The target was a protein containing a YqaJ viral recombinase domain, and its designed partner was a 70-residue minibinder. All structures described here were computed rather than measured, and every gain, loss or lack of change in binding is likewise an estimate.

Target sequence: MIQVEITEDMKKRAWAKSREMGVIKNSIMKGDGNIAGFIGEEVANVVIEGSISNTYDYDIVDNDGIKYDVKTKRCTSKPKPYYDCSVANFNTKQQCDRYVFVRVENKNRRWGRAWVLGWLGHDEYFEKSRHLKKGQIDPSNNFVVRADCHNVAISELNEFRRSKC

Starting binder sequence: GMTVDEALALVFLFVPDLSPSKKEEVRRSLRAFAEGGEITQSQLNDYLAYLDAPDDYNPAYYFGDDDDDQ

Predicted structure:
């Protein structure tokens, strides 16, 4: 995984998109404004260095034309390799080439650190994933699954290469 | 003066960077927006609580459970 600093400019751009996009996003969360997701797009693009787009099917197109859908979760500490990534079942029909997974930290009301965890090809993700059904207890965290989803461990992702480091 | 959009950006993204005087400006603006009907009283209460939330606050209360895809 690659650690990224969440900058003031990234937050400002993410906020502007959050206000422009409104409630069009598919979200099962009750809260207003999915700002963590838009921060996650900015974070992913620090590594991908592509063009952020406003489509349902994908969020970033890299310089080779590869279409990434960015999946972001909020956290309070650096993620561990055995933590799960998730793609909800209503998102499985997105027309993207790859999923990229991001964690954005909000600790003490500061959006400060983030991690680009890695990626999987669209079909590769569903070949590796464990299908969890709504209502079952997730054996990895003992919470009740709120919607059908497809999970992989962070350790199962392909890593991005660090530029010149 | 400060717009609703500007006040909400400061609440959701920039609280640790706000001076005491800037926080008070945000509080005044939020109260005025609630009086004018631009935000609800419930929203006002949540935003004011977040501005003064302790370091061990529950982020899920303000940003929801963050198990969703983009």
């Amino acid at each position: 995984m690659i650690q990224v600093e969440i900058t003031e400019d990234m937050k400002k751009r993410a906020w502007a998109k959050s206000r422009e996009m409104g409630v069009i996003k598919n979200s099962i969360m009750k809260g207003d404004g999915n700002i963590a997701g838009f921060i996650g797009e900015e974070v992913a693009n620090v590594v991908i260095e592509g063009s952020i787009s406003n489509t349902y099917d994908y969020d970033i197109v890299d310089n080779d034309g590869i279409k990434y859908d960015v999946k972001t979760k909020r956290c309070t500490s650096k993620p561990k390799p055995y933590y799960d990534c998730s793609v909800a079942n209503f998102n499985t029909k997105q027309q993207c080439d790859r999923y990229v997974f991001v964690r954005v930290e909000n600790k003490n009301r500061r959006w400060g650190r983030a991690w680009v965890l890695g990626w999987l090809g669209h079909d590769e993700y569903f070949e590796k994933s464990r299908h969890l059904k709504k209502g079952q207890i997730d054996p990895s965290n003992n919470f009740v699954v709120r919607a059908d989803c497809h999970n992989v461990a962070i350790s199962e992702l392909n890593e991005f290469r660090r530029s010149k480091c | 003066g400060m717009t609703v959009d500007e006040a909400l950006a400061l609440v959701f993204l920039f609280v640790p960077d706000l001076s005491p005087s800037k926080k008070e400006e945000v509080r005044r603006s939020l109260r005025a927006f609630a009086e004018g009907g631009e935000i609800t009283q419930s929203q006002l209460n949540d935003y004011l609580a977040y501005l003064d939330a302790p370091d061990d606050y529950n982020p899920a209360y303000y940003f929801g459970d963050d198990d969703d895809d983009q």

The site combined aromatic and basic surfaces. On the target, a helix presented Lys11, Trp15 and Arg19, a loop and strand supplied Arg109, Arg110 and Trp111, and another strand carried Lys73 and Arg74. The binder's first helix laid Leu8, Ala9, Phe12 and Leu13 against target Trp15, while its acidic tail reached toward Lys73 and Arg74. Each variant was compared with the baseline, the best design up to that point, which was initially the starting binder.

Substituting binder Phe14 to Asn and Asp66 to Ile yielded a looser predicted binder. Phe14 had rested against target Glu8 and Lys11, which the smaller, polar Asn only grazed. Ile66 lay against target Arg74 but could not reproduce the aspartate's hydrogen bond to that residue's backbone. The binder also moved, losing the hydrogen bond from its Leu13 backbone to target Lys11. Either substitution could have been responsible, and neither was kept.

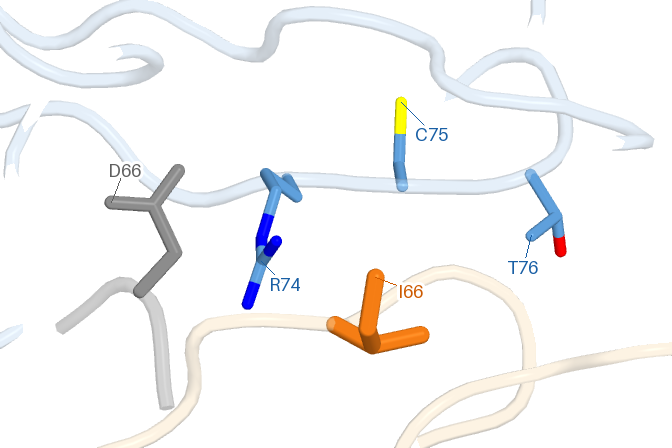
Binder Asp66 to Ile near target Arg74, Cys75 and Thr76, with the old binder overlaid on the new pose, the old side chain in gray, the new one in orange and target residues in blue. In every panel, a dashed line is a polar contact in that particular model; the text goes by what most predictions agree on, which may be fewer bonds.

For Phe63 to Asp with Gln70 to Asn, the computed effect on binding was favorable. Position 63, in the binder's fourth helix, left target Ile35 and Trp111 for Cys75 and Thr76, hydrogen-bonding to the threonine. In the tail, Asn70 settled against target Lys71, which Gln70 had only brushed. The binder repositioned, and its Asp46 gained hydrogen bonds to target Ser27 and the Ile28 backbone. These polar contacts may have outweighed the lost aromatic packing, although the credit could not be divided between the substitutions. Both entered the baseline.

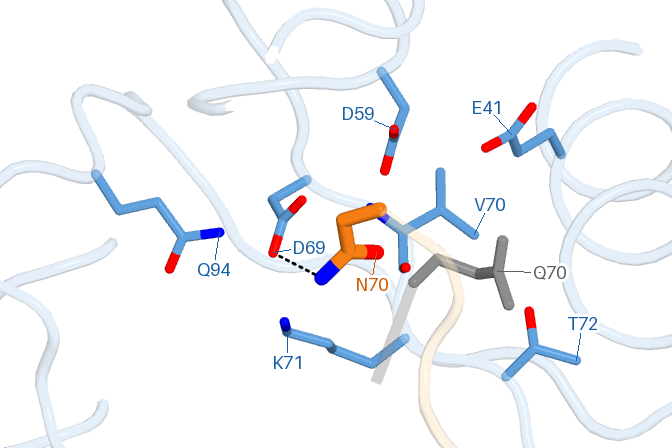
Binder Gln70 to Asn, with target residues including Val70, Lys71 and Thr72.

Ala49 to Ser together with Gly64 to Pro was likely a wash for predicted binding. Ser49, in the binder's third helix, touched target Met29 as alanine had. Pro64 met target Phe143, whereas glycine had only skimmed Lys73, and in the altered pose binder Asp65 formed a salt bridge with target Lys73. The added contacts brought no net benefit, and the baseline stood.

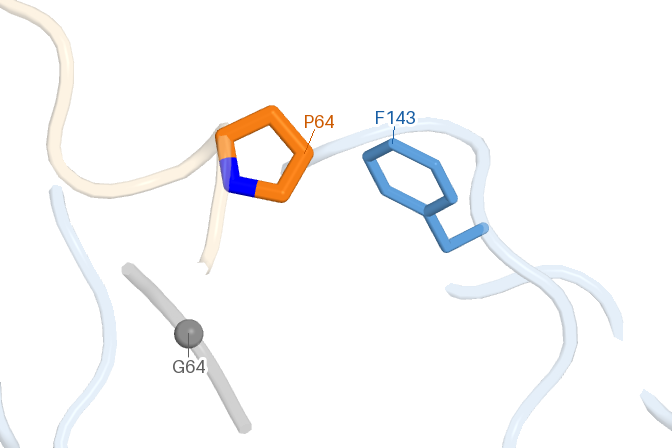
Binder Gly64 to Pro beside target Phe143, with the old binder overlaid on the new pose.

When Ala49 to Leu was introduced alone, the model predicted looser binding. Leucine contacted the same target residue, Met29, and found no new partner. The contacts did not explain the decline, though the position may have had little room for a larger side chain. Alanine was retained.

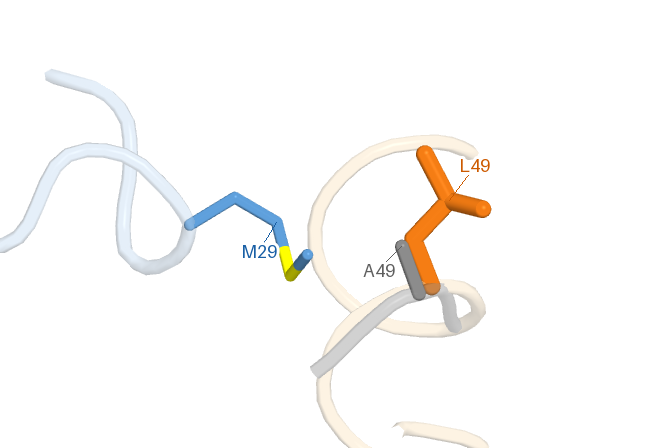
Binder Ala49 to Leu beside target Met29.

According to the structural model, Asp69 to Phe with Asn70 to Ser left binding essentially unaffected. These tail residues gave up their contacts with target Gly37 and Lys71, respectively, and formed no lasting replacements, while binder Tyr62 gained a contact with target Arg146. In this pose the tip of the tail appeared to contribute little. The pair was not adopted.

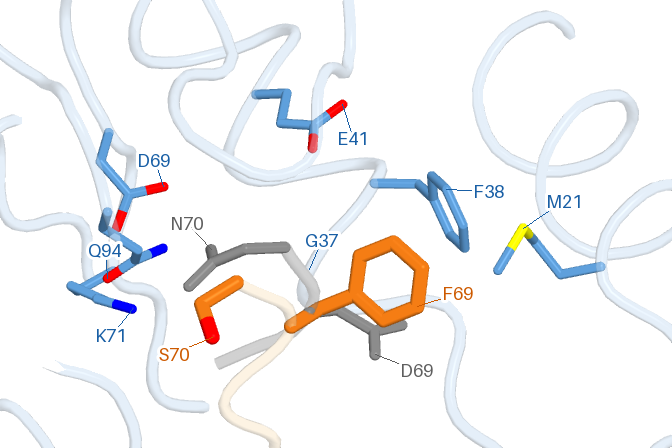
Binder Asp69 to Phe and Asn70 to Ser, with target residues including Gly37, Phe38 and Lys71.

Predicted affinity fell far below the baseline with Pro16 to Glu and Asp63 to Glu. Pro16, in the binder's first helix, had lain against target Arg109 and Arg110, and Asp63 had hydrogen-bonded to target Thr76. The variant could not be placed reliably on the target, so its contacts could not be interpreted. Extra negative charge intended by its chemistry for neither burial nor rigidity evidently did not make up for what the pair removed, despite the nearby arginines. It was discarded.

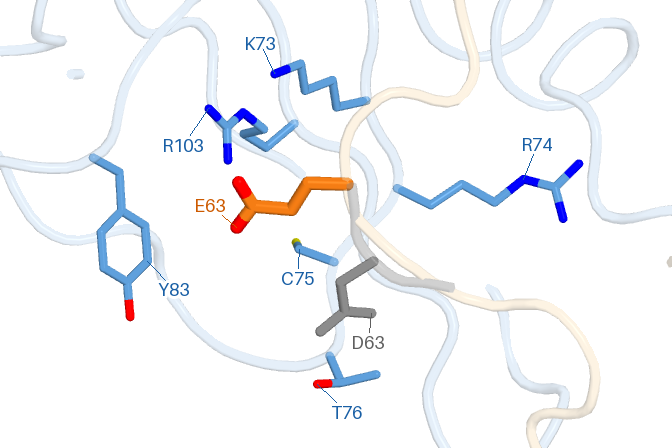
Binder Asp63 to Glu, with target residues including Lys73, Cys75 and Thr76.

Tyr61 to Asp yielded a binder predicted to be equivalent to the baseline. Neither side chain at this position in the fourth helix engaged the target consistently, which probably explains why so large a chemical change mattered so little. Tyrosine stayed.

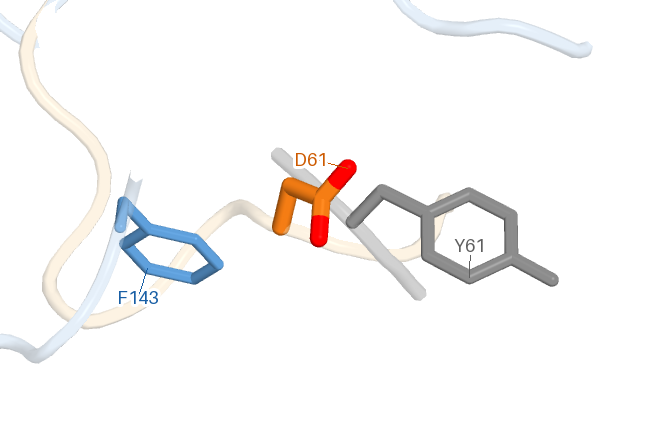
Binder Tyr61 to Asp, shown with target Phe143.

The computed effect of Tyr50 to Val with Asn70 to Gln was strongly unfavorable. Tyr50, in the third helix, had spanned target Ile28, Met29 and Arg109, and its backbone had hydrogen-bonded to that arginine. Asn70 had touched target Lys71. No dependable binding arrangement emerged for the variant. Valine is short and relatively poor at forming helices, making the loss of tyrosine a plausible cause, but it was not tested alone. The baseline was unchanged.

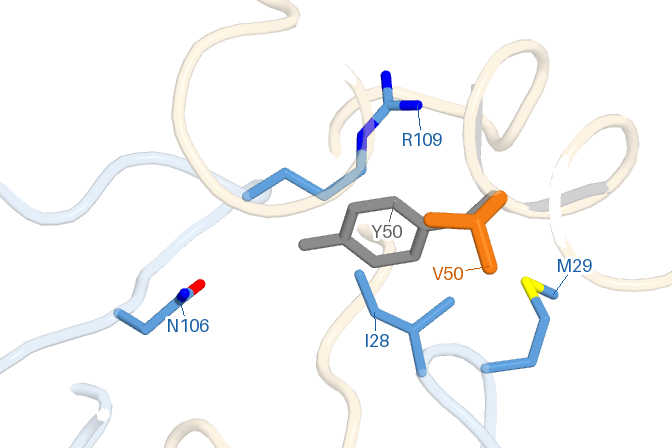
Binder Tyr50 to Val near target Ile28, Met29, Asn106 and Arg109, with the variant overlaid on the earlier design's pose.

Ala9 to Met was likely an improvement in predicted binding. Alanine, in the first helix, had touched only target Trp15, whereas methionine also reached Lys12. Its flexible, nonpolar chain could plausibly cover both the indole ring and the hydrocarbon portion of the lysine. Nearby, binder Leu13 regained its backbone hydrogen bond to target Lys11 and made contact with Trp111. Met9 joined the baseline.

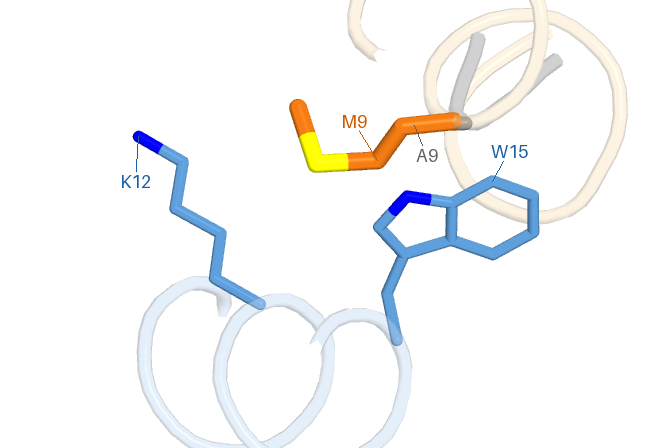
Binder Ala9 to Met beside target Lys12 and Trp15.

Introducing Asp63 to Phe, a return to the starting residue, left modelled binding steady. In the current baseline, Asp63 formed a salt bridge with target Lys73 and touched Phe143. Phenylalanine instead lay against target Ile35, Arg74 and Trp111, and the accompanying movement cost binder Asp46 its hydrogen bond to target Ser27. The polar and aromatic arrangements seemed to be of similar worth, and Asp63 remained.

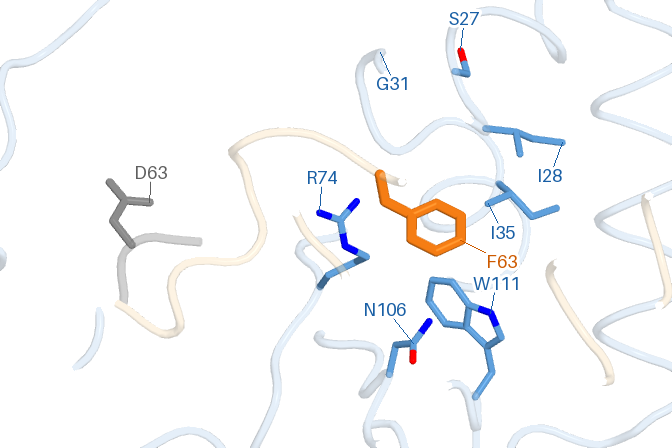
Binder Asp63 to Phe near target Ile35, Arg74 and Trp111, with the old binder overlaid on the new pose.

In the model, Tyr62 to Phe made no appreciable difference to binding. Both rings rested against target Arg74, suggesting that the hydroxyl added little at this fourth-helix position. The substitution was not carried forward.

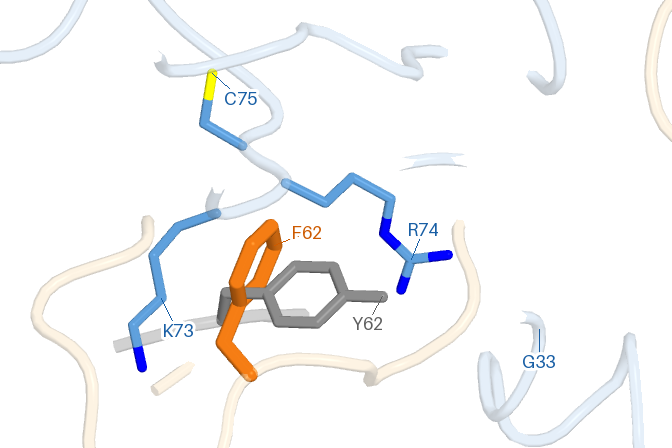
Binder Tyr62 to Phe near target Lys73, Arg74 and Cys75.

With Val15 to Leu, predicted affinity declined from the baseline. The first-helix residue still contacted target Arg109, but the binder sat differently, with its Phe12 leaving target Ile24 and its Asp46 leaving Ser27. Those losses had also occurred in the neutral Asp63 to Phe variant, so they were an incomplete explanation. The longer side chain may simply have fitted less well, and valine was kept.

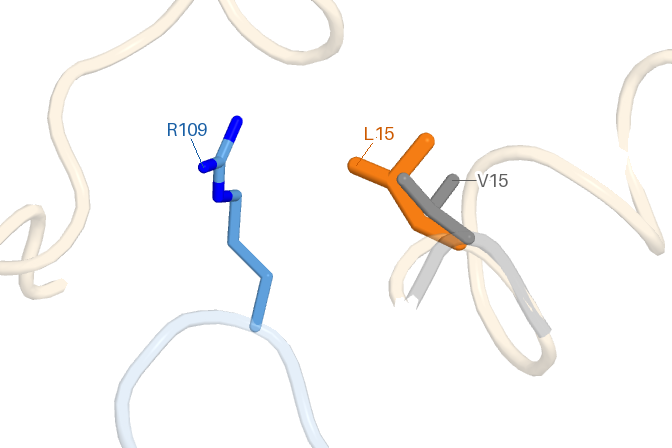
Binder Val15 to Leu beside target Arg109.

Pro16 to Gly gave a binder expected to hold the target more loosely. The proline ring's packing against target Arg109 and Arg110 was replaced by hydrogen bonds from the glycine backbone to both residues. As the binder moved, its Leu13 and Pro54 lost backbone hydrogen bonds to target Lys11 and Arg109, respectively. Proline's shape and rigidity were probably worth more than the new bonds, and it stayed in place.

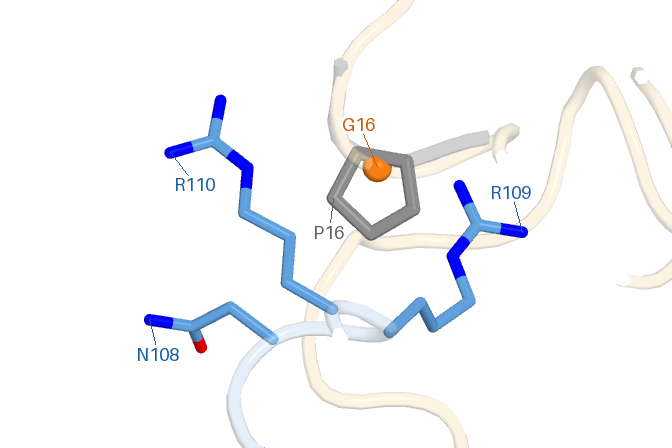
Binder Pro16 to Gly near target Asn108, Arg109 and Arg110, with the old binder overlaid on the new pose.

Tyr47 to Phe combined with Tyr57 to Leu had an unfavorable computed effect. Tyr47, in the third helix, had touched target Ile28. Tyr57, in the following loop, had lain against target Met29 and Arg109 and hydrogen-bonded to the Met29 backbone, a bond that leucine's side chain cannot make. In the resulting pose neither replacement stayed in contact with the target. Their separate costs were unknown, and both tyrosines were retained.

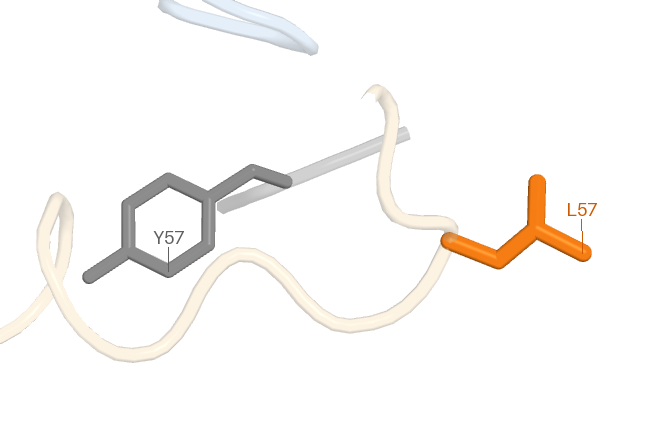
Binder Tyr57 to Leu, with the old binder overlaid on the new pose and no target residue close enough to be drawn.

Tyr62 to Phe and Asp63 to Phe, now made together, were predicted to be an improvement. Phe62 withdrew from target Arg74, while Phe63 exchanged the aspartate's Lys73 salt bridge for packing against Arg74 and Trp111. In the new pose binder Leu13 reached target Ile35, and binder Tyr50 hydrogen-bonded to target Asn106. Each substitution had been neutral against this same baseline, so the gain belonged to the combination, perhaps because it let the fourth helix and tail settle differently. Both were carried forward.

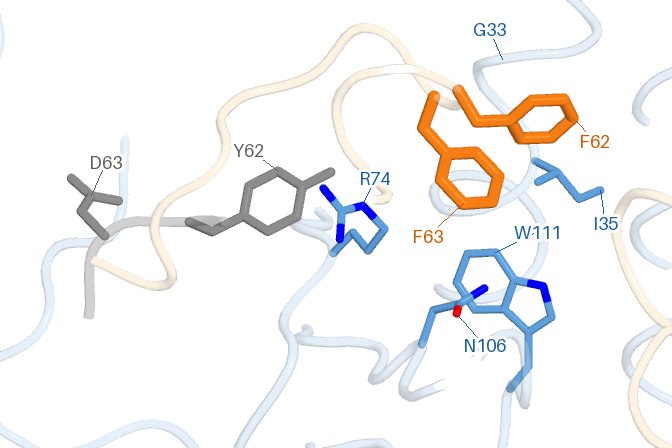
Binder Tyr62 to Phe and Asp63 to Phe near target Ile35, Arg74, Asn106 and Trp111, with the old binder overlaid on the new pose.

Introducing Pro16 to Met with Asp69 to Met loosened modelled binding. Met16 preserved the contacts with target Arg109 and Arg110, but Met69 merely grazed target Asn141. In this baseline, Asp69 had hydrogen-bonded to the side chains and backbones of target Thr76 and Ser77, a role for which methionine is poorly equipped. That loss may explain why replacing Asp69 seemed costly here but not earlier, when it had only touched target Gly37. The binder also moved and its Phe12 left target Trp15, so the removal of proline could have contributed as well. The pair was rejected.

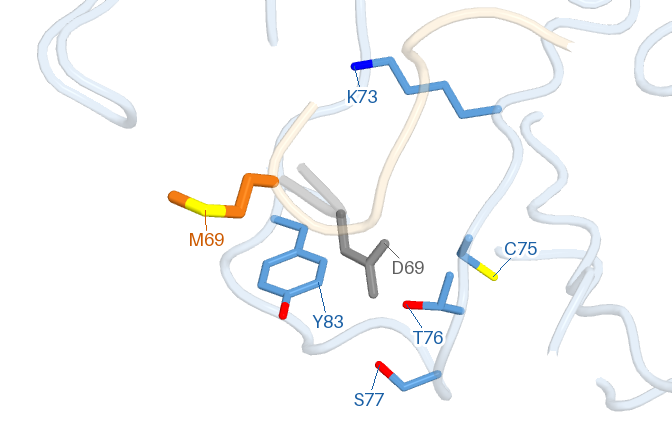
Binder Asp69 to Met near target Cys75, Thr76 and Ser77.

The best design overall was therefore the variant that combined Phe62 and Phe63. It differed from the start by Ala9 to Met, Tyr62 to Phe and Gln70 to Asn, position 63 having returned to its original residue. It was predicted to bind far better than the starting design, with a confidently modelled interface.

Final binder sequence: GMTVDEALMLVFLFVPDLSPSKKEEVRRSLRAFAEGGEITQSQLNDYLAYLDAPDDYNPAYFFGDDDDDN

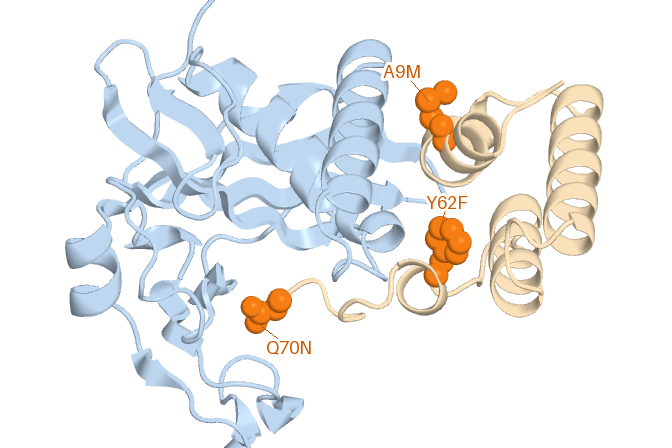
The whole final complex, with the target in pale blue, the binder in pale orange and the side chains that differ from the start as orange spheres.

For this target, the predictions favored a nonpolar helical face around its Trp15, built from binder Leu8, Met9, Phe12 and Leu13, with Phe14 against target Glu8, Lys11 and Lys12. Binder Asp5 and Asp17 flanked that face with salt bridges to target Arg19 and Arg110. Around target Arg109, the preference was for compact Val15, rigid Pro16 and aromatic Tyr50, with hydrogen bonds from the backbone of binder residues 50 and 51. Phenylalanine at binder position 63 suited target Arg74 and Trp111, but had an advantage over aspartate only alongside Phe62.

The favored tail was acidic and polar. Binder Asp65 and Asp68 paired with target Arg74 and Lys73, Asp69 hydrogen-bonded to target Thr76 and Ser77, and Asn70 reached target Tyr83, Asp84, Ser140 and Asn141. The predictions argued against leucine at binder positions 15 and 49 and against replacing Pro16. Less certainly, because the substitutions came in pairs, they also argued against removing the rings of Phe14, Tyr50 and Tyr57, or placing nonpolar side chains where the tail's aspartates made hydrogen bonds.